# Mutating a minibinder against a Nocardiopsis activator of HSP90 ATPase

The target is the activator of HSP90 ATPase from Nocardiopsis.

Target sequence: MDLNNQVEAVDRTVEVEPTADGEEYAVVLTRDFGVVAEELWRLCTDRERLARWFVPVTGEFEEDGTYQVQDNTAGRILACDPPRSFRVTWEFSGYSELEVRFTVLSGTRGRLRIAHAAPVDEHWAEYGPAATGIGWEQALLGLDRYLETGDPNPGGDTEWEESAAYRDFVMLSGQRWGEAHVAAGGGPAAAEASAARTVAFYTGRET

Starting binder: DRREELKEKLKAFLKRMRENGLFNFYSEEFKEEFKEFLEELKEELNFTEEDKKILKSLMRSFFRNHPFPKYFTEFIDE

In silico complex, binder last:
């Protein structure tokens, strides 16, 4: 597994915008895959496919339906535009929204875009964009692995999460999210500190 | 299996918090509920240092993709 290639495959953007109630952030990931965009749509919307490469998801995948990611988040389907995009709430410990978009690049390649948006809060101040970003990058790594080998998602596997490869991936990803945070106007020292706290969390090395 | 026992108890606690609209880590209500849950759990199971380690591991698994506040581990270690 070439972790530098996995990290380099992702384009990362952080956005922070004023709202009526304060500020909202977005963590945006884009990655290209060697499958057509319509296949990426199916991989992300078919319950049986999601169970193989991501996490089992139950519920009704239609506008105004609800869904449950196994032992994790839940939410509602806000919009569905097959095969181009869907938007859901992502209600783990507070309100957030997730938009997933699929773009045709060619007859053999597609682009997957994930935009995760939430109100700026104490969690953002503590962990920054890497908190959400590393998690989605792990999902995209799992998707790439699944497309290359057919292997299921290693998530929740203690052996993987304690491996040197995992630690290296988290460190590289965290560094890139720190850079994206600065590019979005974050203070360099604060961005570095929050990225470090997030890396420590994901690698089990908190102090 | 102690890990499965702790997993089921933590899962039930988190489910109760969500169902009651209390699942906000930065609220005082959640902090108090979590602290009480941990105190009861530690006493009921006669917590060891290994149990604390297992619970921290379970917390990371449940909160995959969403780091939790430092007080979670601080309360576990108490």
């Amino acid at each position: 597994m070439d972790l530098n290639n996995q990290v380099e495959a992702v384009d990362r953007t952080v956005e922070v915008e004023p709202t009526a109630d304060g500020e909202e952030y977005a963590v945006v990931l884009t990655r290209d895959f060697g499958v057509v965009a319509e296949e990426l749509w199916r991989l992300c919307t078919d319950r049986e496919r999601l169970a193989r490469w991501f996490v089992p998801v139950t519920g009704e995948f239609e506008e105004d339906g609800t869904y449950q990611v196994q032992d994790n988040t839940a939410g509602r389907i806000l919009a569905c535009d097959p095969p181009r995009s869907f938007r859901v709430t992502w209600e783990f410990s507070g309100y957030s929204e997730l938009e997933v978009r699929f773009t045709v690049l060619s007859g053999t390649r597609g682009r997957l875009r994930i935009a995760h948006a939430a109100p700026v809060d104490e969690h953002w101040a503590e962990y920054g964009p890497a908190a959400t970003g590393i998690g989605w990058e792990q999902a995209l790594l799992g998707l790439d692995r699944y497309l290359e080998t057919g292997d299921p998602n290693p998530g929740g596997d203690t052996e993987w999460e304690e491996s040197a490869a995992y630690r290296d991936f988290v460190m590289l990803s965290g560094q890139r999210w720190g850079e994206a945070h600065v590019a979005a106007g974050g203070g360099p020292a604060a961005a570095e500190a929050s990225a470090a706290r997030t890396v420590a969390f994901y690698t089990g090395r908190e102090t | 299996d102690r890990r499965e026992e702790l997993k089921e108890k933590l899962k039930a606690f988190l489910k109760r918090m969500r169902e009651n609209g209390l699942f906000n880590f930065y609220s005082e209500e959640f902090k108090e509920e979590f602290k009480e849950f941990l105190e009861e759990l530690k006493e009921e199971l006669n917590f060891t240092e290994e149990d604390k380690k297992i619970l921290k591991s379970l917390m990371r698994s449940f909160f995959r993709n969403h780091p939790f506040p430092k007080y979670f581990t601080e309360f576990i270690d108490e």

Every structure here is predicted, and every binding outcome is inferred from those models, not measured.

## The binder's loops and first helix

The first candidate puts tyrosine in place of binder Pro69 and is predicted to impair binding severely. The proline, in the loop after helix 3, only grazes target Tyr127, yet the mutant cannot be placed reliably on the target. Proline's restricted backbone may help shape this loop.

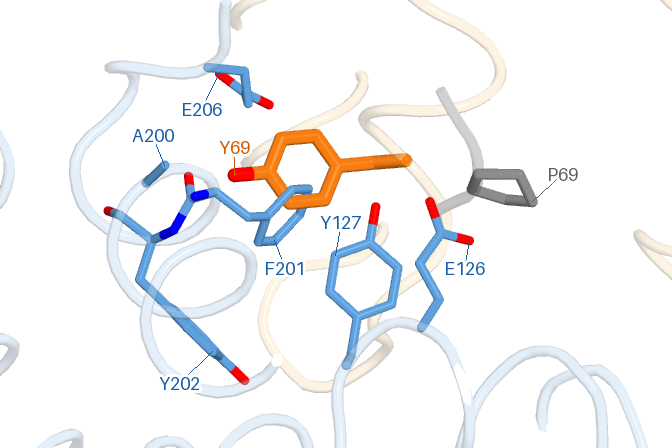
Tyrosine in place of Pro69, overlaid on the parent's pose near target Glu126, Tyr127 and Phe201, with the old side chain gray, the new one orange and target residues blue. The close-ups each come from a single predicted structure, whose polar contacts are dashed; some don't hold up in repeat predictions, and the text doesn't count them.

With arginine in place of Lys11 and threonine in place of Phe23, predicted binding is improved. Position 11, in helix 1, keeps its salt bridge to target Asp71. Loop residue Phe23 lies against target Phe92 and Ser93, whereas the smaller threonine just brushes Ser93 and Gly94. Binder Lys70 gains a backbone hydrogen bond to target Glu126. Neither mutation can be credited alone, and both enter the new parent.

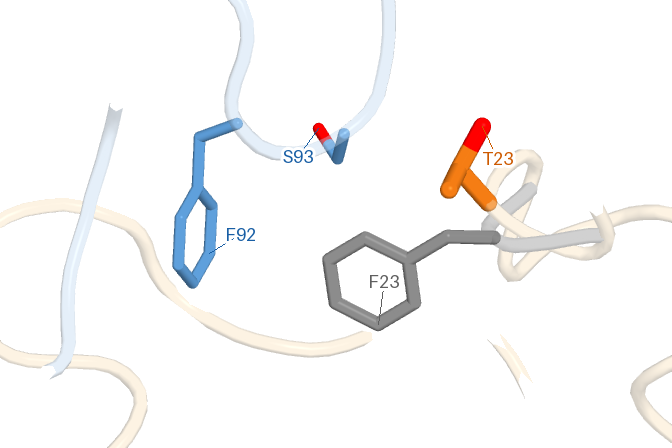
Threonine in place of Phe23, beside target Phe92 and Ser93.

Phenylalanines in place of loop residues Arg64 and Pro67 rank worse than the parent. Unlike the loosely engaged arginine, Phe64 packs against target Phe54 and Ala139. Position 67, however, loses its backbone hydrogen bond to target His123 and its packing against Ala131 and Tyr202. The binder shifts, perhaps to accommodate the bulky rings.

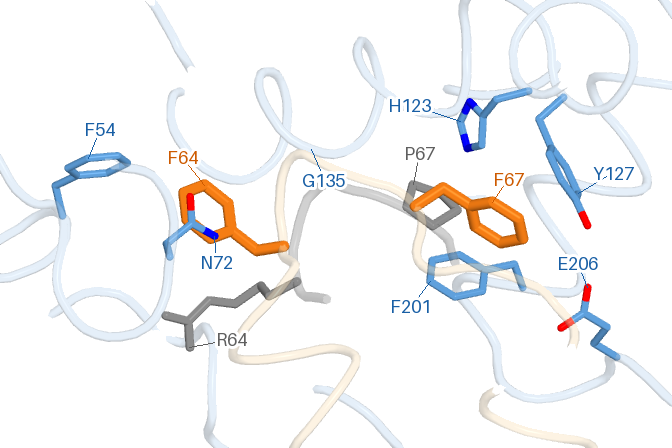
Phenylalanines in place of Arg64 and Pro67, with target Phe54, His123, Tyr127 and Phe201.

Lysine in place of Tyr26, with glutamate in place of Phe68, is predicted to destabilize the complex greatly. In the parent's loops, Tyr26 rests on target Glu122 and His123 and hydrogen-bonds to Glu126, while Phe68 meets target Phe201. No dependable binding arrangement emerges. Charged side chains may substitute poorly for this ring packing, though either mutation could be responsible.

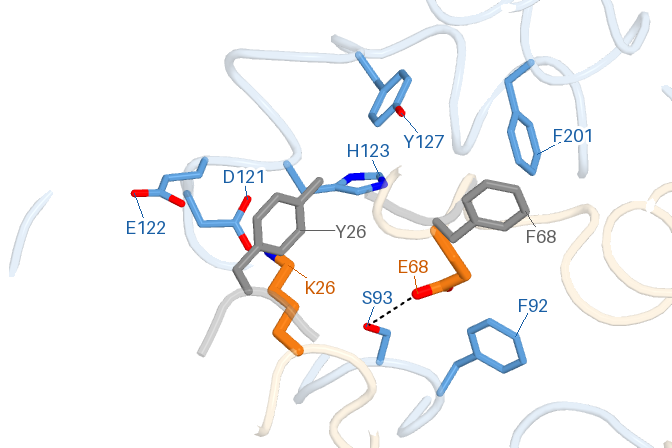
Lysine in place of Tyr26 and glutamate in place of Phe68, with target Glu122, His123 and Phe201.

On its own, phenylalanine in place of Pro67 is predicted to be deleterious. Proline nestles among target Tyr127, Ala131, Phe201 and Tyr202, while phenylalanine packs only against His123 and Ala131. This niche seems to suit a compact residue.

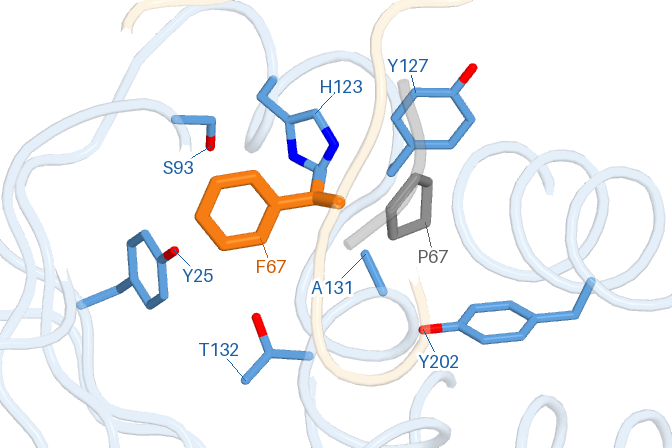
Phenylalanine in place of Pro67, near target His123, Tyr127, Ala131 and Tyr202.

A candidate with tyrosine in place of Pro69 and phenylalanine in place of Lys70 ranks far worse. The parent's Lys70, in helix 4, makes a backbone hydrogen bond to target Glu126; the mutant's placement is too uncertain to compare contacts. The tyrosine alone has a similar effect on the starting binder, so the phenylalanine's part is unclear.

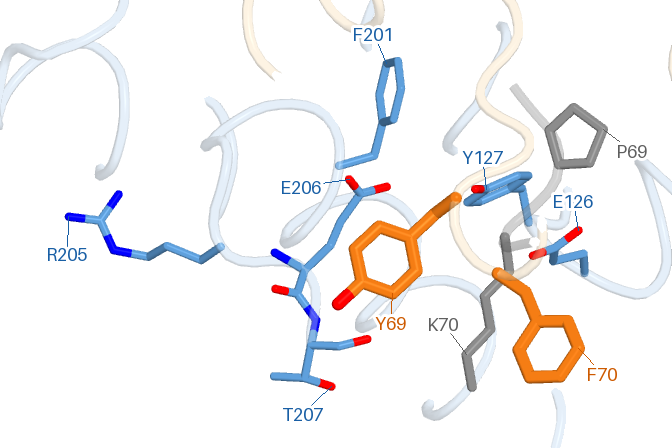
Tyrosine in place of Pro69 and phenylalanine in place of Lys70, overlaid on the parent's pose near target Glu126, Tyr127 and Glu206.

## The loop among the target's aromatic residues

Predicted binding is reduced with lysine in place of His66. The histidine contacts target Phe92, Ser93 and His123. Lysine keeps the latter two and hydrogen-bonds to Ser93, but both it and binder Phe25 lose target Phe92. A flat ring probably fits here better than a flexible, charged chain.

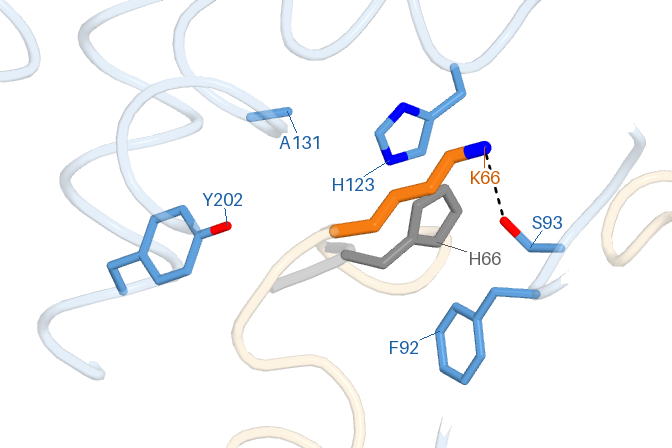
Lysine in place of His66, beside target Phe92, Ser93 and His123.

Phenylalanine in place of Asn65 is predicted to stabilize the complex. Asparagine packs only against target Gly135, while the ring also reaches Phe54, Trp90 and Trp136. It appears to fill an aromatic pocket that the small polar amide leaves mostly empty. This candidate becomes the parent.

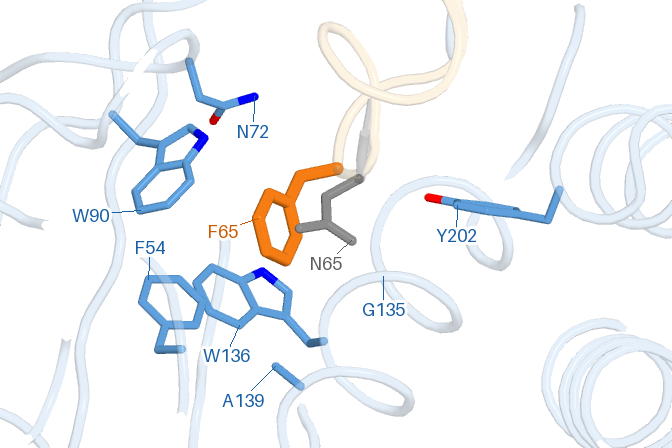
Phenylalanine in place of Asn65, among target Phe54, Trp90, Gly135 and Trp136.

Threonine in place of Pro67 ranks worse. It retains proline's packing partners and hydrogen-bonds to target His123, but binder Phe65 loses target Trp90, and binder Arg60 loses target Phe201 and Gly204. Removing this proline alone may let the surrounding segment settle less favorably.

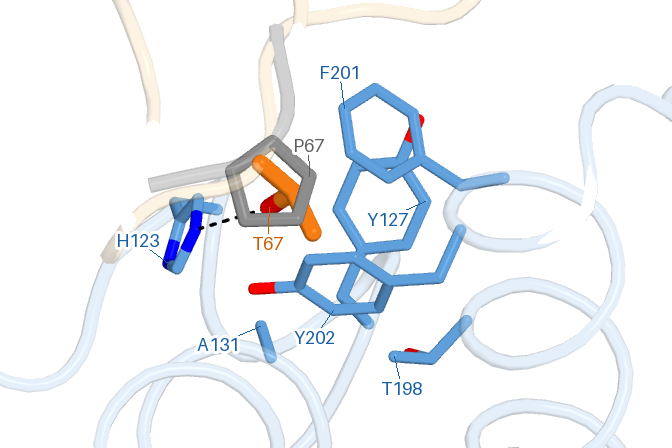
Threonine in place of Pro67, with target His123, Tyr127, Phe201 and Tyr202.

Pairing threonine in place of Pro67 with proline in place of Phe68 is predicted to improve binding. Thr67 now hydrogen-bonds to target Tyr202, and Pro68 preserves the packing against target Phe201 and the backbone hydrogen bond to Tyr127. New backbone hydrogen bonds link binder Phe63 to target Tyr202 and binder Phe65 to target Thr132. The relocated proline may brace the loop in a shape that suits threonine, though it is not tested alone. Both mutations are carried forward.

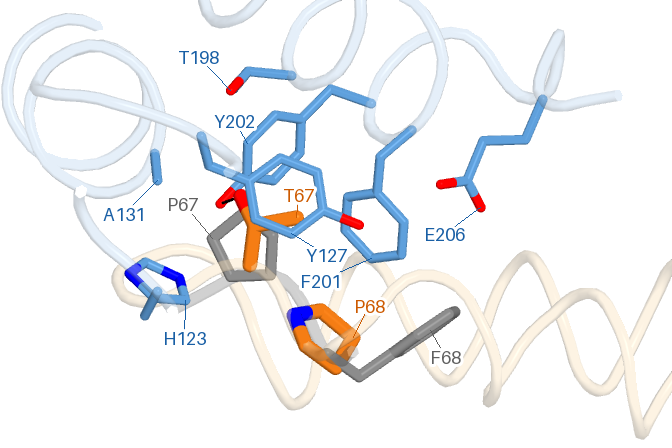
Threonine in place of Pro67 and proline in place of Phe68, near target Tyr127, Phe201 and Tyr202.

## Helix 3 and the neighboring loops

Leucines in place of Met59 and Pro68 are predicted to be strongly deleterious. In helix 3, Met59 lies against target Phe201, but Leu59 finds no lasting partner. Leu68 keeps proline's contacts and adds target Phe92, while binder Arg60 loses target Phe201 and Tyr202. Helix 3 appears to loosen its hold, through either mutation or both.

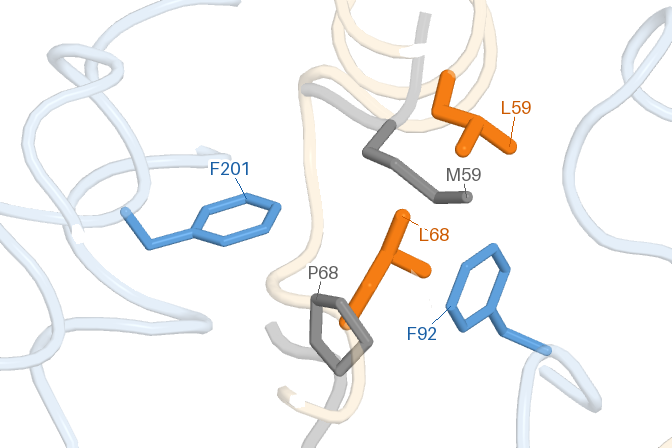
Leucines in place of Met59 and Pro68, with target Phe92 and Phe201.

Tyrosine in place of Phe63 leaves predicted binding essentially unchanged, and the parent stays. Either ring reaches from helix 3 to target Phe92, suggesting room for the hydroxyl. Hydrogen bonds to target Tyr202 and Thr132 disappear, possibly offset by new packing against Val55, Gly155 and Gly204.

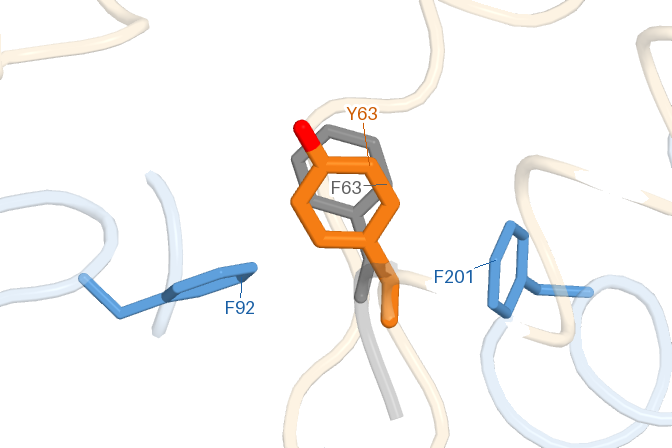
Tyrosine in place of Phe63, beside target Phe92 and Phe201.

Leucine in place of Tyr26, together with tryptophan in place of Phe62, is predicted to impair binding. Leucine keeps target Glu122 but loses His123 and, lacking a hydroxyl, the hydrogen bond to Glu126. In helix 3, tryptophan retains target Asp71 and Asn72 and adds Phe92. The losses at position 26 may outweigh that gain, but the effects are not separated.

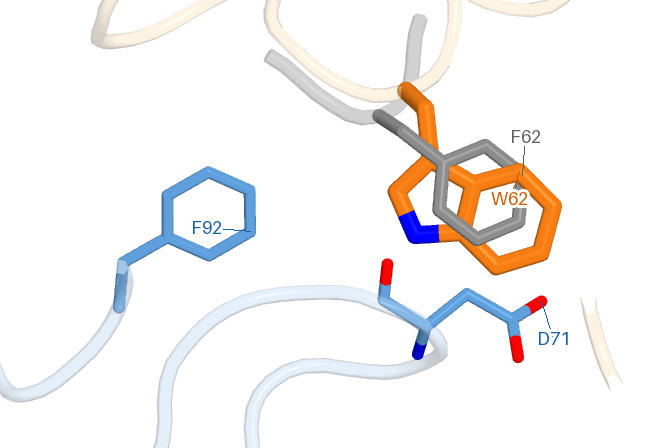
Tryptophan in place of Phe62, near target Asp71 and Phe92.

The candidate with asparagine in place of Pro69 ranks worse. Proline's faint contacts with target Glu126 and Tyr127 vanish, and binder Tyr26 lets go of target Glu122 and Glu126. As with tyrosine at position 69, an altered loop shape seems a likelier cause than lost direct contact.

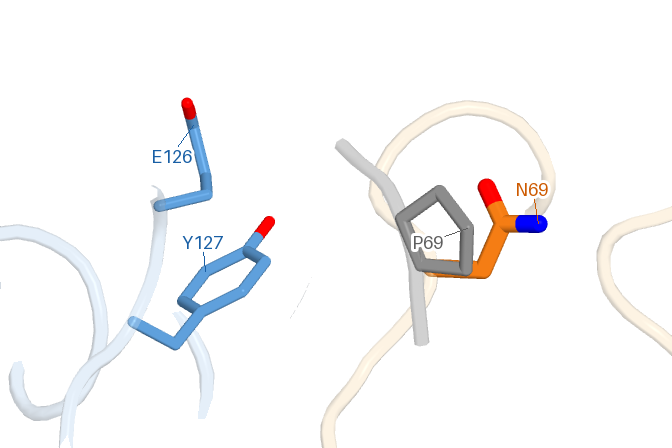
Asparagine in place of Pro69, beside target Glu126 and Tyr127.

Tyrosine in place of His66 is predicted to be beneficial. The parent's histidine packs against target Ser93 and His123. Tyrosine keeps both, reaches target Phe92, hydrogen-bonds to Ser93 and forms a backbone-to-backbone hydrogen bond with Ala131. A larger ring with a polar tip seems to match this mixed surface, consistent with the lysine result. The mutation joins the parent.

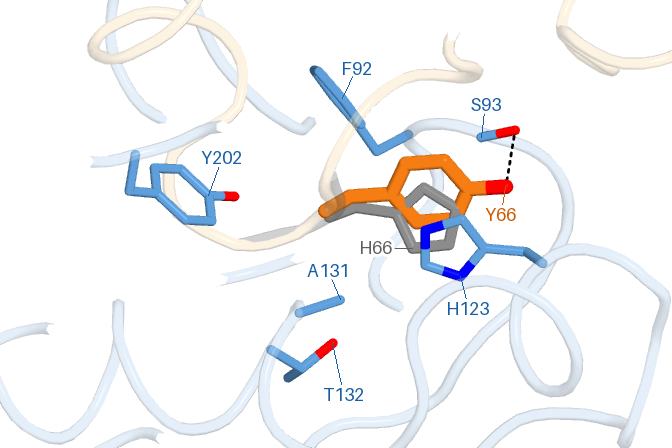
Tyrosine in place of His66, among target Phe92, Ser93, His123 and Ala131.

With valine in place of Phe63, predicted binding is sharply reduced. Valine still touches target Phe92 and adds Phe201, but binder positions 63 and 67 lose their hydrogen bonds to target Tyr202. Tyrosine at 63 tolerates similar losses, so these do not fully explain the drop. A short, beta-branched residue may support the helix and cover the target less well than either ring.

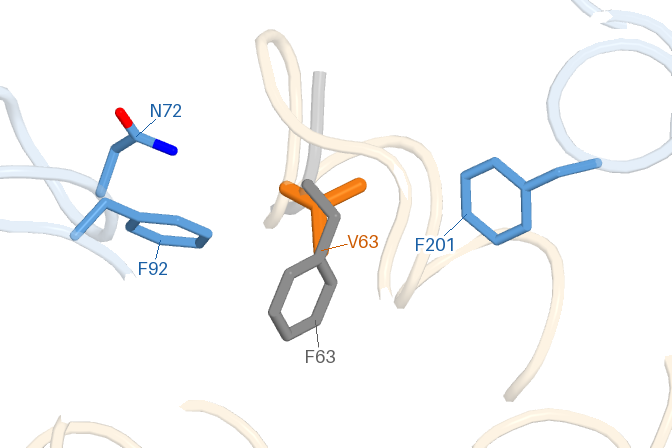
Valine in place of Phe63, with target Asn72, Phe92 and Phe201.

## The target surface around Asp71 and Glu161

Arginine in place of Lys7 is predicted to be neutral and is not kept. Both side chains offer a positive charge from helix 1 and only skim target Asp71, so little changes.

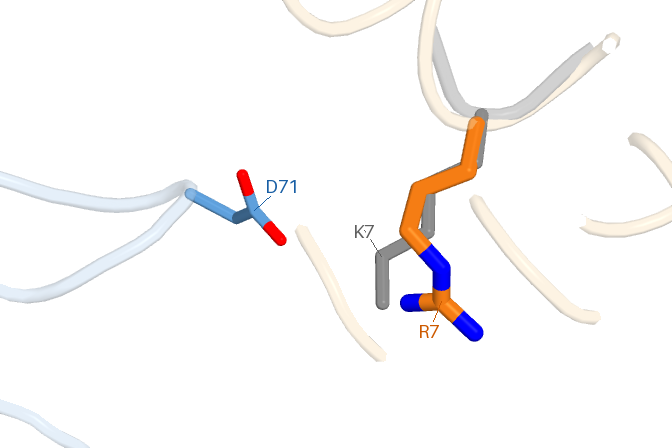
Arginine in place of Lys7, near target Asp71.

Combining arginine in place of Lys7 with methionine in place of Ser61 ranks about level with the parent. Arg7 again grazes target Asp71. In helix 3, position 61 trades a glancing contact with target Glu161 for packing against Gly156, apparently too peripheral to matter. Neither mutation is retained.

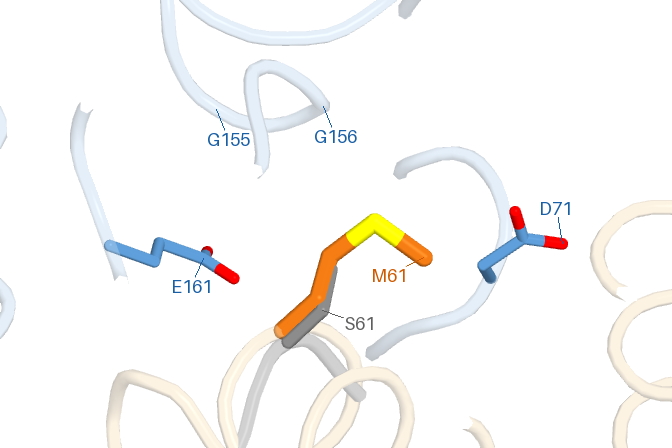
Methionine in place of Ser61, near target Gly155, Gly156 and Glu161.

## The whole interface

The best design carries Arg11, Thr23, Phe65, Tyr66, Thr67 and Pro68. It ranks far better than the starting binder, and its interface is predicted with confidence.

Final binder: DRREELKEKLRAFLKRMRENGLTNFYSEEFKEEFKEFLEELKEELNFTEEDKKILKSLMRSFFRFYTPPKYFTEFIDE

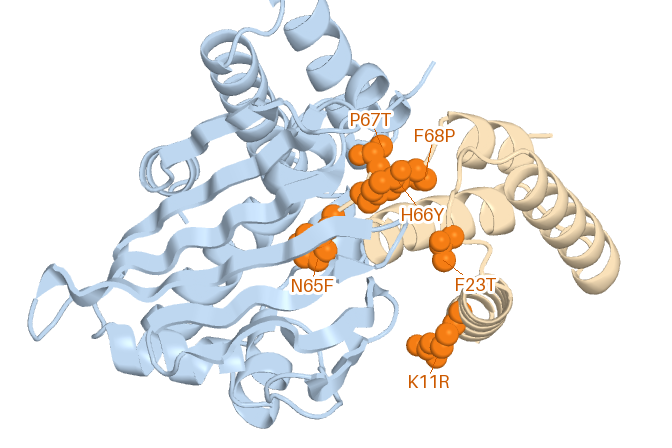
The final complex, with the target pale blue, the binder pale orange and side chains that differ from the start as orange spheres.

The predictions favor a binder whose loop after helix 3 fits closely among the target's aromatic residues. Binder position 65 prefers a hydrophobic ring for target Phe54, Trp90 and Trp136, and position 66 a hydroxyl-bearing ring for target Phe92, Ser93 and His123. Position 67 suits a compact residue, with threonine favored over proline only alongside Pro68. Proline is also preferred at 69, despite making little contact.

Around that loop, the models favor an aromatic residue at binder position 63, and keeping Tyr26 against target Glu122, His123 and Glu126, Met59 and Arg60 against target Phe201, and a positive charge at 11 for target Asp71. They disfavor valine at 63, lysine at 66, phenylalanine at 67, and tyrosine or asparagine at 69. Lysine or leucine at 26, leucine at 59, and glutamate or leucine at 68 also look unfavorable, though that evidence comes only from paired mutations.